Designing a minibinder against a ribbon-helix-helix protein

The target is a ribbon-helix-helix domain-containing protein from Gammaproteobacteria, possibly just one domain of it: MKKTFKTRNAELAGIGRTSFRLEDTTWTALDMLAAKRGIRWQNWASEVLATQPDAPNRTALIRAALADELMAEQIHTIAESGSVEADSHHEIIGNGYWRLNDEQLQSELDGATIVTRDSSFAAFTLLTGYKDKSYGGSPFVIIQNELRGQLHLMIAPDVD

The starting binder has 64 residues: MSPFKSNKEIYLIAQALIMLIRYLKRNNPGNEEIIERIKEKLRDMIKGADPEIREKILPLIEEL

Structure prediction before any mutation:
């Protein structure tokens, strides 16, 4: 399948006239994200660029932020559909996947050792670690959603 | 450089990262950039691991 690129020009608040060259499918995703938030893509782009005003590659920053927000949106959507309940046992979404609210996330982290913490993503932090012996000592990966009020994803392989 | 305690821990956390990547590929069109960034982190973690771990994990990464 052939990738087609489009360039858009915009006057962005606090930035000035700027252009971005992205794939057509990437523009479609960006327009859909902005529409869901009730804003124009230019407003979204201005907010992203304001987080790193001295970034040397604005297109790369836009692309990375879009990818991060799409993933955070997906995690929130899946979690909202089936895992927001206050069940102390966490919802199981097959093969060691759990959707967590903030309270449940804190509970998991209180019983855990964090080995790595990667905050390089715009809308989430990637955590790796393991639970203490009272939880079987199982390893996990957590997507901690940085958007307020949204659910998180924990992945822990079966211990067998 | 590995912050993990043992080969078993590295192997299990690598499996969890592979599960995450598979989840993202199934459930979220447009995540290809995030997936590649996570795959890079997995490769970096494995570079610092013992050969035994690399032999087990590298084929799984290639399937992604």
């Amino acid at each position: 399948m052939k990738k087609t690129f489009k360039t858009r020009n915009a006057e962005l608040a606090g930035i000035g006239r700027t252009s971005f060259r992205l794939e057509d499918t990437t523009w479609t995703a960006l327009d859909m994200l902005a529409a869901k938030r009730g804003i124009r893509w230019q407003n979204w782009a201005s907010e992203v660029l304001a987080t790193q005003p001295d970034a040397p590659n604005r297109t790369a920053l836009i692309r990375a932020a879009l990818a991060d927000e799409l993933m955070a949106e997906q995690i929130h959507t899946i979690a909202e559909s089936g895992s927001v309940e206050a069940d102390s046992h966490h919802e199981i979404i097959g093969n060691g996947y759990w959707r967590l609210n903030d309270e449940q996330l804190q509970s998991e982290l209180d019983g855990a050792t964090i080995v790595t913490r990667d905050s390089s993503f715009a809308a989430f932090t990637l955590l790796t670690g393991y639970k203490d012996k009272s939880y079987g000592g199982s390893p996990f990966v957590i997507i901690q959603n940085e958007l307020r009020g949204q659910l998180h994803l924990m992945i822990a392989p079966d211990v067998d | 450089m590995s912050p993990f305690k043992s080969n078993k821990e590295i192997y299990l956390i690598a499996q969890a990262l592979i599960m995450l990547i598979r989840y993202l590929k199934r459930n979220n069109p447009g995540n290809e950039e995030i997936i590649e960034r996570i795959k890079e982190k997995l490769r970096d973690m494995i570079k610092g691991a013992d050969p035994e771990i690399r032999e087990k994990i590298l084929p799984l990464i290639e399937e992604l």

The site on the target combines a helical stretch, from Ala67 to Ile78, with strands bearing Tyr97, Thr128, Tyr130, Val141 and Ile155, and loops that include Phe121 and Pro139. All structures and binding changes here are computed by a model, and none is measured. Each round alters the parent, the best design so far. Replaced residues always belong to the binder, and the residues they touch to the target.

Round 1. Asparagine 31, in a loop, has no known partners, because the model cannot reliably place the starting binder. If the asparagine 31 to valine variant were made, would it lose grip on the target? Prediction: No, its grip stays about the same. Its placement is still uncertain, so no contacts explain the result. The starting design remains the parent.

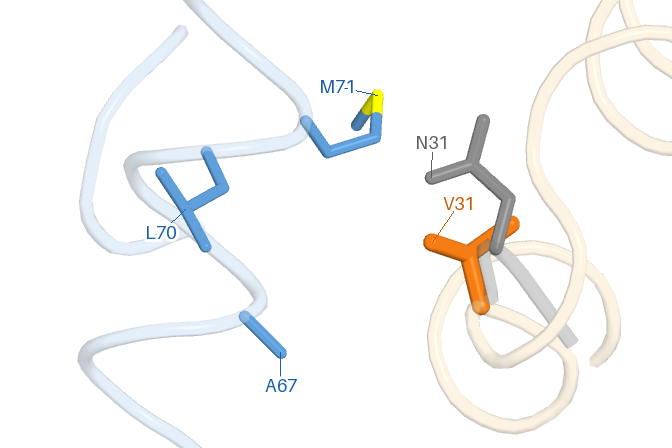
Asparagine 31 to valine near Ala67, Leu70 and Met71, with the old side chain gray, the new one orange and target residues blue. Each close-up shows one of several predicted models, with close polar atoms joined by dashes; a bond that most other predictions lack is treated as absent in the text.

Round 2. Isoleucine 13, in the first helix, likewise has no contacts to trust. True or false: isoleucine 13 to methionine makes the design a weaker binder. Prediction: False, it becomes a stronger binder. The complex now takes a defined shape, with Met13 against Thr128, Gly129, Tyr130 and Pro139. A flexible, nonpolar chain may adapt well to this patch. The variant becomes the parent.

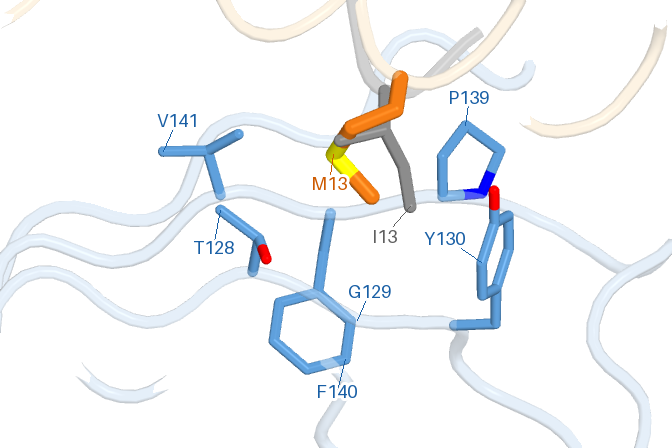
Isoleucine 13 to methionine, with target Thr128, Gly129, Tyr130 and Pro139.

Round 3. Leucine 17, a turn further along, rests against Val141. Can you tell whether leucine 17 to isoleucine damages the interface? Prediction: Yes, binding likely suffers badly. The model no longer finds a dependable arrangement. The two residues are isomers, but isoleucine branches next to the backbone, which may spoil the fit or strain the helix. The parent stays.

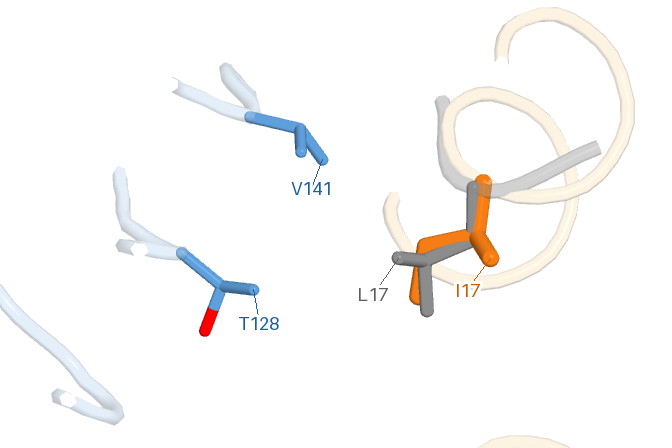
Leucine 17 to isoleucine, laid onto the parent's pose beside target Thr128 and Val141.

Round 4. Leucine 12, in the first helix, touches Pro139. Is leucine 12 to lysine favourable or unfavourable for binding? Prediction: Favourable. Lys12 still touches Pro139, while the binder's Leu24 loses Ile75, so the contacts do not explain the gain. Perhaps lysine's carbon chain serves the proline while its charged tip suits the surrounding water. Lys12 is carried forward.

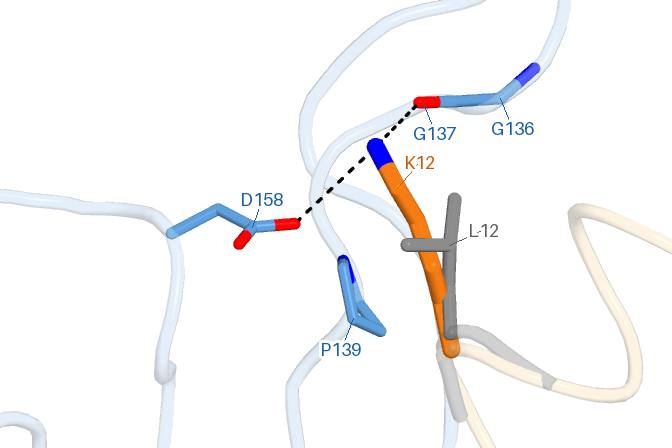
Leucine 12 to lysine, with target Gly136, Gly137, Pro139 and Asp158.

Round 5. In the first helix, glutamate 9 touches Tyr130 and Gly136 and has a backbone hydrogen bond with Tyr130, while leucine 24 meets Met71. Does glutamate 9 to aspartate, together with leucine 24 to valine, weaken the interaction? Prediction: Yes, it weakens. Asp9 keeps Tyr130 but loses Gly136 and the hydrogen bond; Val24 keeps Met71. Elsewhere, the binder's Ala16 gains Val141, but its Tyr23 and Lys41 lose Ile78 and Phe121 respectively. Shorter reach may be the cause, at either position. Neither replacement is kept.

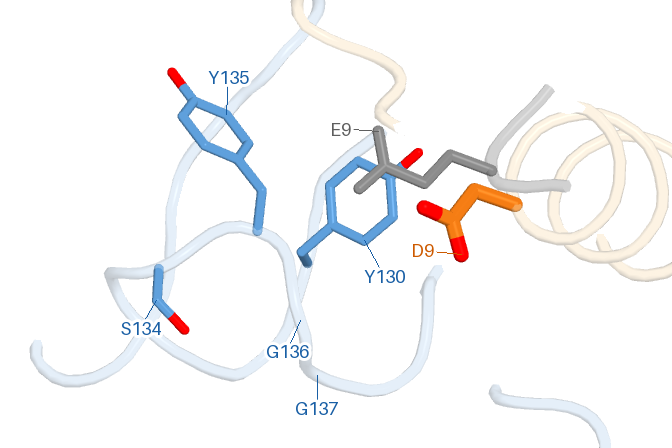
Glutamate 9 to aspartate, with target Tyr130, Tyr135 and Gly136.

Round 6. Lysine 12 touches Pro139. Methionine 19, on the same helix, lies among Gly96, Tyr97, Ile155 and Pro157, with a backbone hydrogen bond to Tyr97. How does lysine 12 to isoleucine, with methionine 19 to phenylalanine, alter recognition of the target? Prediction: Recognition worsens sharply. The binder has no settled position. A rigid ring may not fit where methionine bends, but the lost lysine could matter as much. The parent stands.

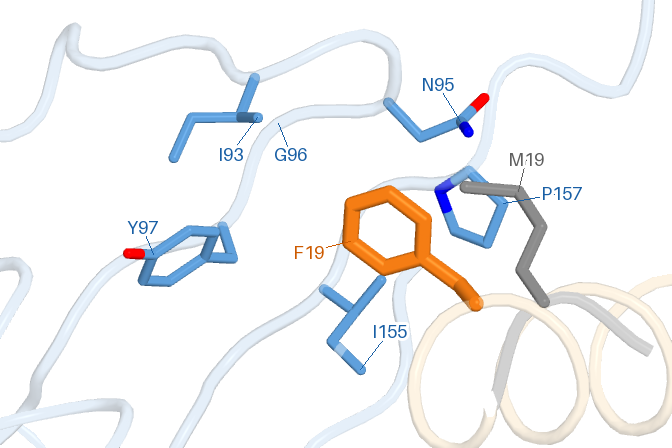
Methionine 19 to phenylalanine, with target Gly96, Tyr97, Ile155 and Pro157.

Round 7. Isoleucine 34, in the second helix, contacts Ala67, Asp68, Met71, Phe121 and Phe124. Would an isoleucine 34 to histidine variant lose grip? Prediction: Yes, its grip loosens greatly. The model cannot dock it with any certainty. A polar ring in a mostly oily pocket may cost more than this parent's other contacts can offset. Ile34 stays.

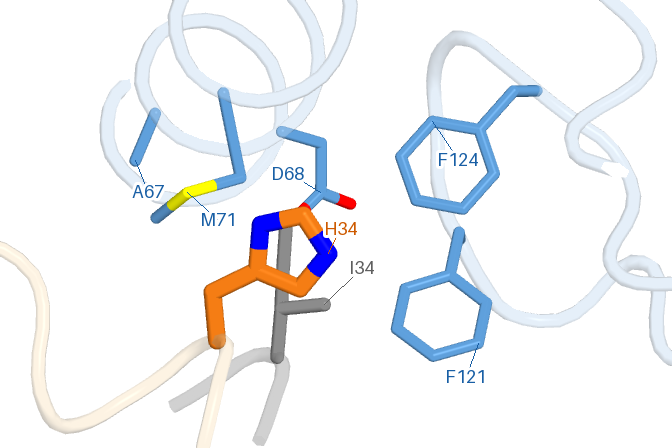
Isoleucine 34 to histidine, with target Ala67, Asp68, Met71, Phe121 and Phe124.

Round 8. Methionine 19 and isoleucine 34 have the partners just described. Asparagine 27, late in the first helix, touches Gln74 and has a backbone hydrogen bond with it. True or false: methionine 19 to alanine, asparagine 27 to tyrosine and isoleucine 34 to histidine together make a weaker binder. Prediction: True, much weaker. No reliable complex emerges. His34 alone does this in the same parent, so we learn little about the other two replacements. All three are dropped.

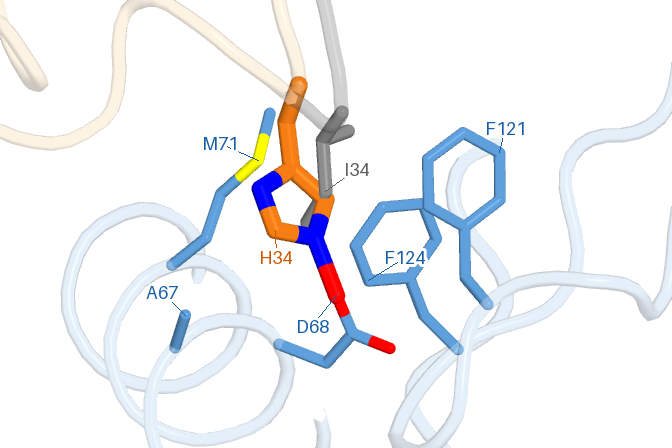
Isoleucine 34 to histidine, one of this round's replacements, near target Asp68, Met71 and Phe121.

Round 9. Tyrosine 23, in the first helix, sits among Ile78, Tyr97 and Leu153. Would you say that tyrosine 23 to glutamate damages the interface? Prediction: Yes, binding likely suffers severely. The binding position becomes uncertain. Glutamate removes a broad ring and brings a charge among hydrophobic side chains, where giving up its water is probably costly. The parent is unchanged.

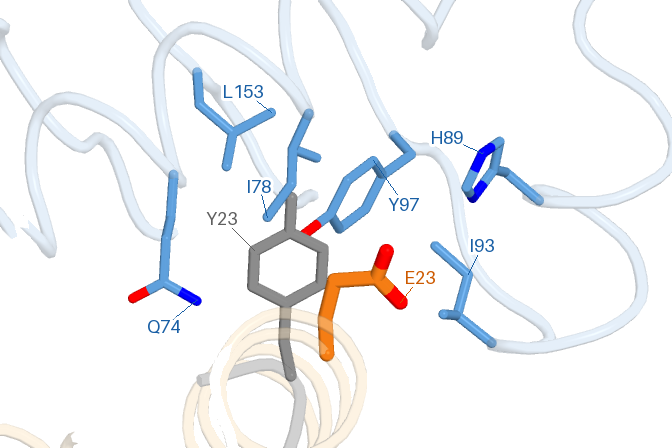
Tyrosine 23 to glutamate, with target Ile78, Tyr97 and Leu153.

Round 10. Phenylalanine 4, in the opening loop, touches Val115 and Tyr130; methionine 13 covers Thr128, Gly129, Tyr130 and Pro139. State whether phenylalanine 4 to glutamate, with methionine 13 to arginine, is favourable or unfavourable. Prediction: Strongly unfavourable. The model offers no trustworthy placement. Both replacements put charge where nonpolar groups meet the target's strands, and either could be responsible. Neither survives.

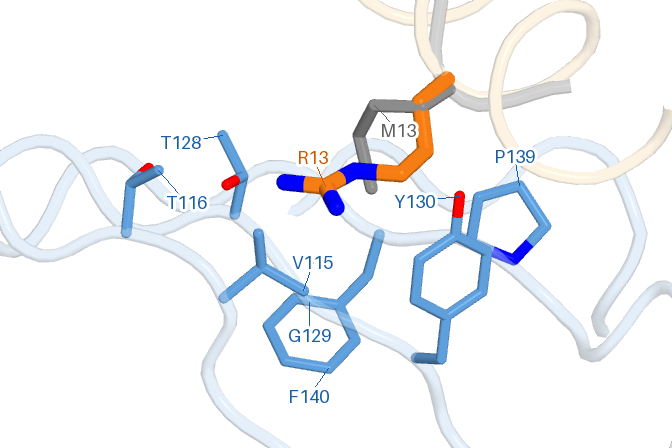
Methionine 13 to arginine, laid onto the parent's pose near target Thr128, Tyr130 and Pro139.

Round 11. Tyrosine 23 meets Ile78, Tyr97 and Leu153, loop residue asparagine 28 meets Gln74, and proline 59, in the third helix, has no lasting partner. Do tyrosine 23 to phenylalanine, asparagine 28 to leucine and proline 59 to serine weaken the interaction? Prediction: No, it tightens greatly. Phe23 adds Ile92 and Ile93, Leu28 adds Ile75, and Ser59 stays out of the interface. The binder's Ile38 reaches Phe121, its Lys41 takes over from Arg37 in hydrogen bonding to Ser120, and its Met19 loses the bond to Tyr97. Fuller hydrophobic burial is a plausible reason, though no single replacement can claim the credit. All three enter the parent.

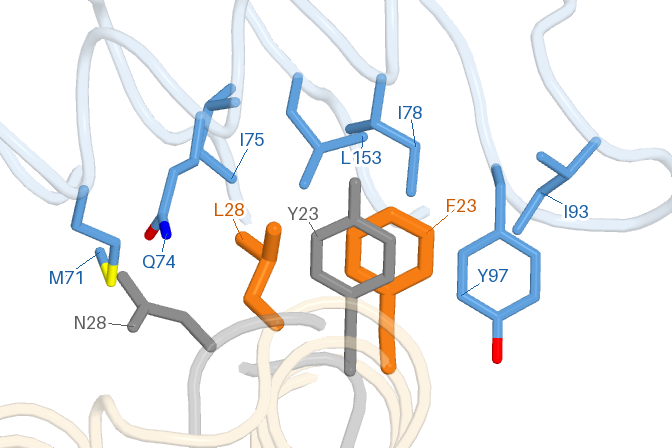
Tyrosine 23 to phenylalanine and asparagine 28 to leucine, with target Gln74, Ile75, Ile78, Ile93 and Tyr97.

Round 12. Isoleucine 34 now contacts Ala67, Met71 and Phe121. How does isoleucine 34 to histidine alter recognition in this parent? Prediction: Recognition worsens. This time the complex stays defined: His34 keeps those partners, adds Phe124 and hydrogen bonds to Asp68, while the binder's Ile38 loses Phe121. The improved parent seems to tolerate histidine better, but the new bond apparently does not repay the cost here. Ile34 is retained.

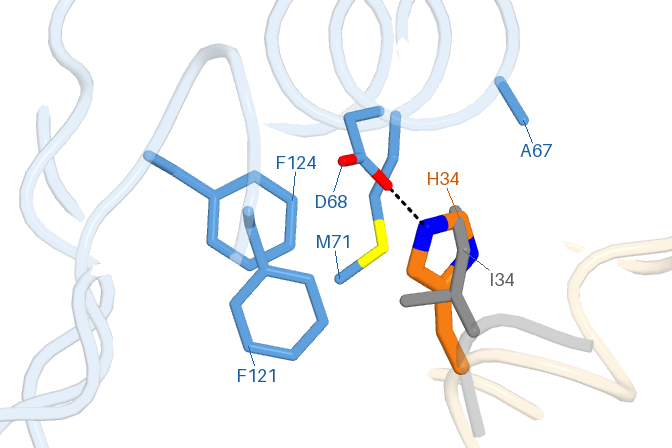
Isoleucine 34 to histidine, shown with target Ala67, Asp68, Met71, Phe121 and Phe124.

Round 13. Leucine 28 leans against Gln74 and Ile75. If we make leucine 28 to valine, does the binder lose grip? Prediction: Yes, its grip loosens. Val28 keeps Gln74 but trades Ile75 for Met71. The binder's Ile38 loses Phe121, although its Met19 regains the backbone bond to Tyr97. Valine is probably too short to cover the target's helix as leucine does. Leu28 stays.

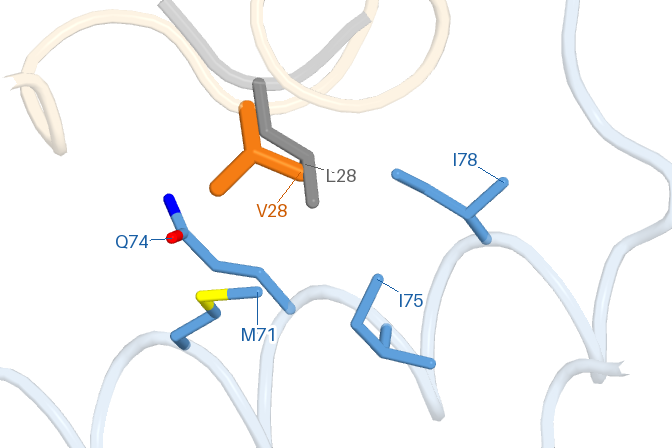
Leucine 28 to valine, with target Met71, Gln74, Ile75 and Ile78.

Round 14. Leucine 20, in the first helix, presses against Ile143 and Ile155. True or false: leucine 20 to isoleucine makes a weaker binder. Prediction: True, far weaker. The model loses track of where the binder sits. As at position 17, size and greasiness are preserved, which suggests that shape or helix preference is what matters. The parent holds.

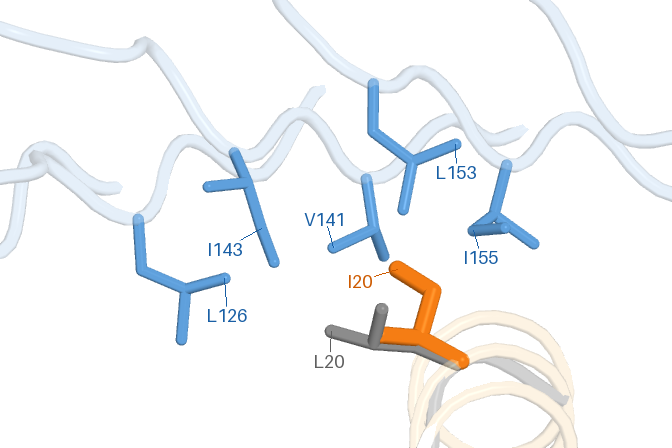
Leucine 20 to isoleucine, laid onto the parent's pose near target Leu126, Val141, Ile143 and Ile155.

Round 15. Glutamate 9 has a backbone hydrogen bond with Tyr130. Phenylalanine 23 touches Ile78, Ile92, Ile93, Tyr97 and Leu153, and isoleucine 34 touches Ala67, Met71 and Phe121. Can you tell whether glutamate 9 to phenylalanine, phenylalanine 23 to tyrosine and isoleucine 34 to methionine damage the interface? Prediction: Yes, binding likely suffers heavily. Phe9 touches Tyr130 and Pro139 without the hydrogen bond, Tyr23 loses Ile92 and Ile93, and Met34 trades Ala67 for Phe124. The binder's Gln15 and Ala16 gain contacts, but its Met13 loses Tyr130 and its Lys41 the bond to Ser120. The hydroxyl at 23 may hinder deep burial, though the blame cannot be divided. None is kept.

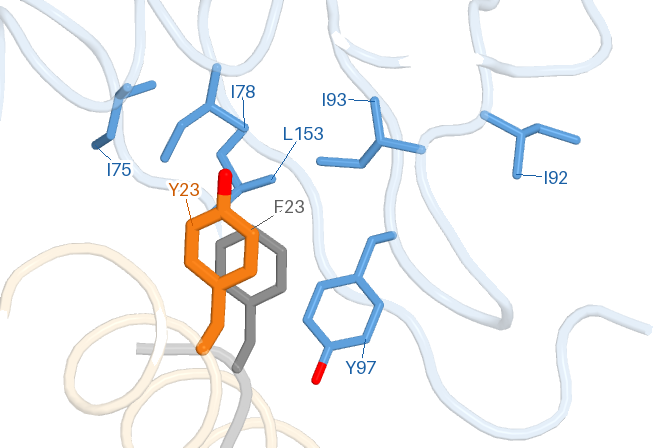
Phenylalanine 23 to tyrosine, with target Ile78, Ile92, Ile93, Tyr97 and Leu153.

Round 16. Methionine 13 lies against Thr128, Gly129, Tyr130 and Pro139, and isoleucine 34 against Ala67, Met71 and Phe121. Is methionine 13 to valine, with isoleucine 34 to histidine, favourable or unfavourable? Prediction: Favourable. The binder shifts, bringing Val13 against Val115, Thr116 and Thr128. His34 keeps isoleucine's partners and hydrogen bonds to Asp68. The binder's Phe4 gains Thr116, and its Glu9 gains Val115 and swaps its backbone bond with Tyr130 for a side-chain one; its Ala16 and Leu17 lose Pro157 and Val141 respectively. Since His34 alone sets this parent back, Val13 makes the difference, perhaps because its small size allows a seating that suits histidine. Valine without histidine is untested. Both are adopted.

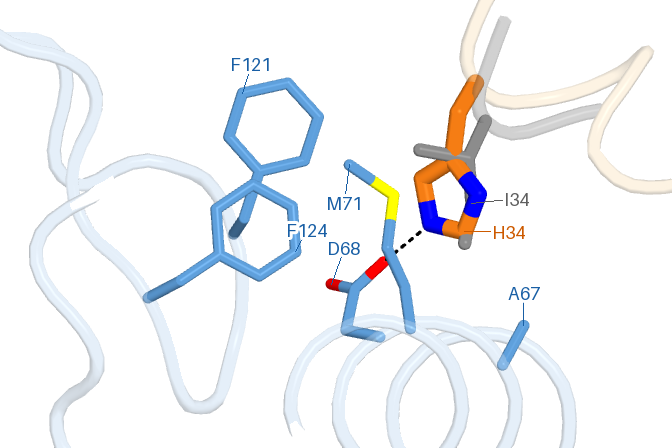
Isoleucine 34 to histidine, one of this round's two replacements, beside target Ala67, Asp68, Met71 and Phe121.

The best design overall comes from round 16. It carries Lys12, Val13, Phe23, Leu28, His34 and Ser59, has a confidently modelled interface, and is predicted to bind far better than the start: MSPFKSNKEIYKVAQALIMLIRFLKRNLPGNEEHIERIKEKLRDMIKGADPEIREKILSLIEEL

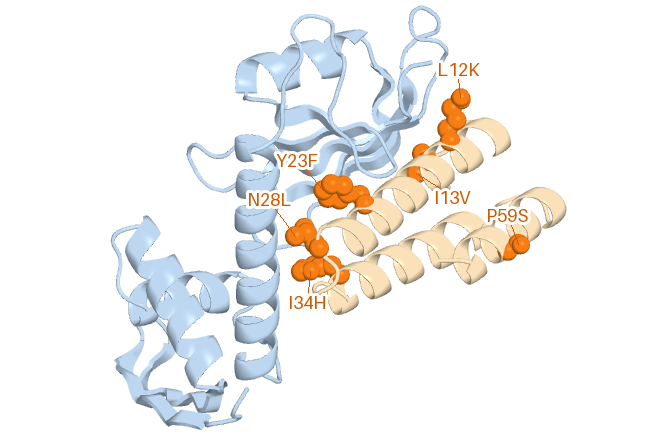
The final complex, with the target pale blue, the binder pale orange and side chains that differ from the start as orange spheres.

What, then, does this target want? The predictions favor a first helix that lays well-shaped nonpolar side chains across the target's strands: compact Val13 at Val115, Thr116 and Thr128, Leu17 at Thr128, flexible Met19 near Pro139 and Pro157, and Leu20 at Leu126, Val141 and Ile143. They favor an aromatic ring at 23, here phenylalanine, between Ile78, Tyr97 and Leu153, and leucine's reach at 28 along the target's helix.

Polar groups complete the modelled interface. The binder's Glu9 hydrogen bonds to Tyr130, Lys12 to the backbone of Gly137, and Asn31 to Gln74, while Arg37 and Lys41 form salt bridges with Asp68 and Asp118 respectively; of these, only Lys12 is shown to help on its own. Position 34 depends on context, with histidine favored only alongside Val13. The predictions argue against isoleucine at 17 or 20, glutamate at 23, valine at 28, and charging positions 4 and 13 together.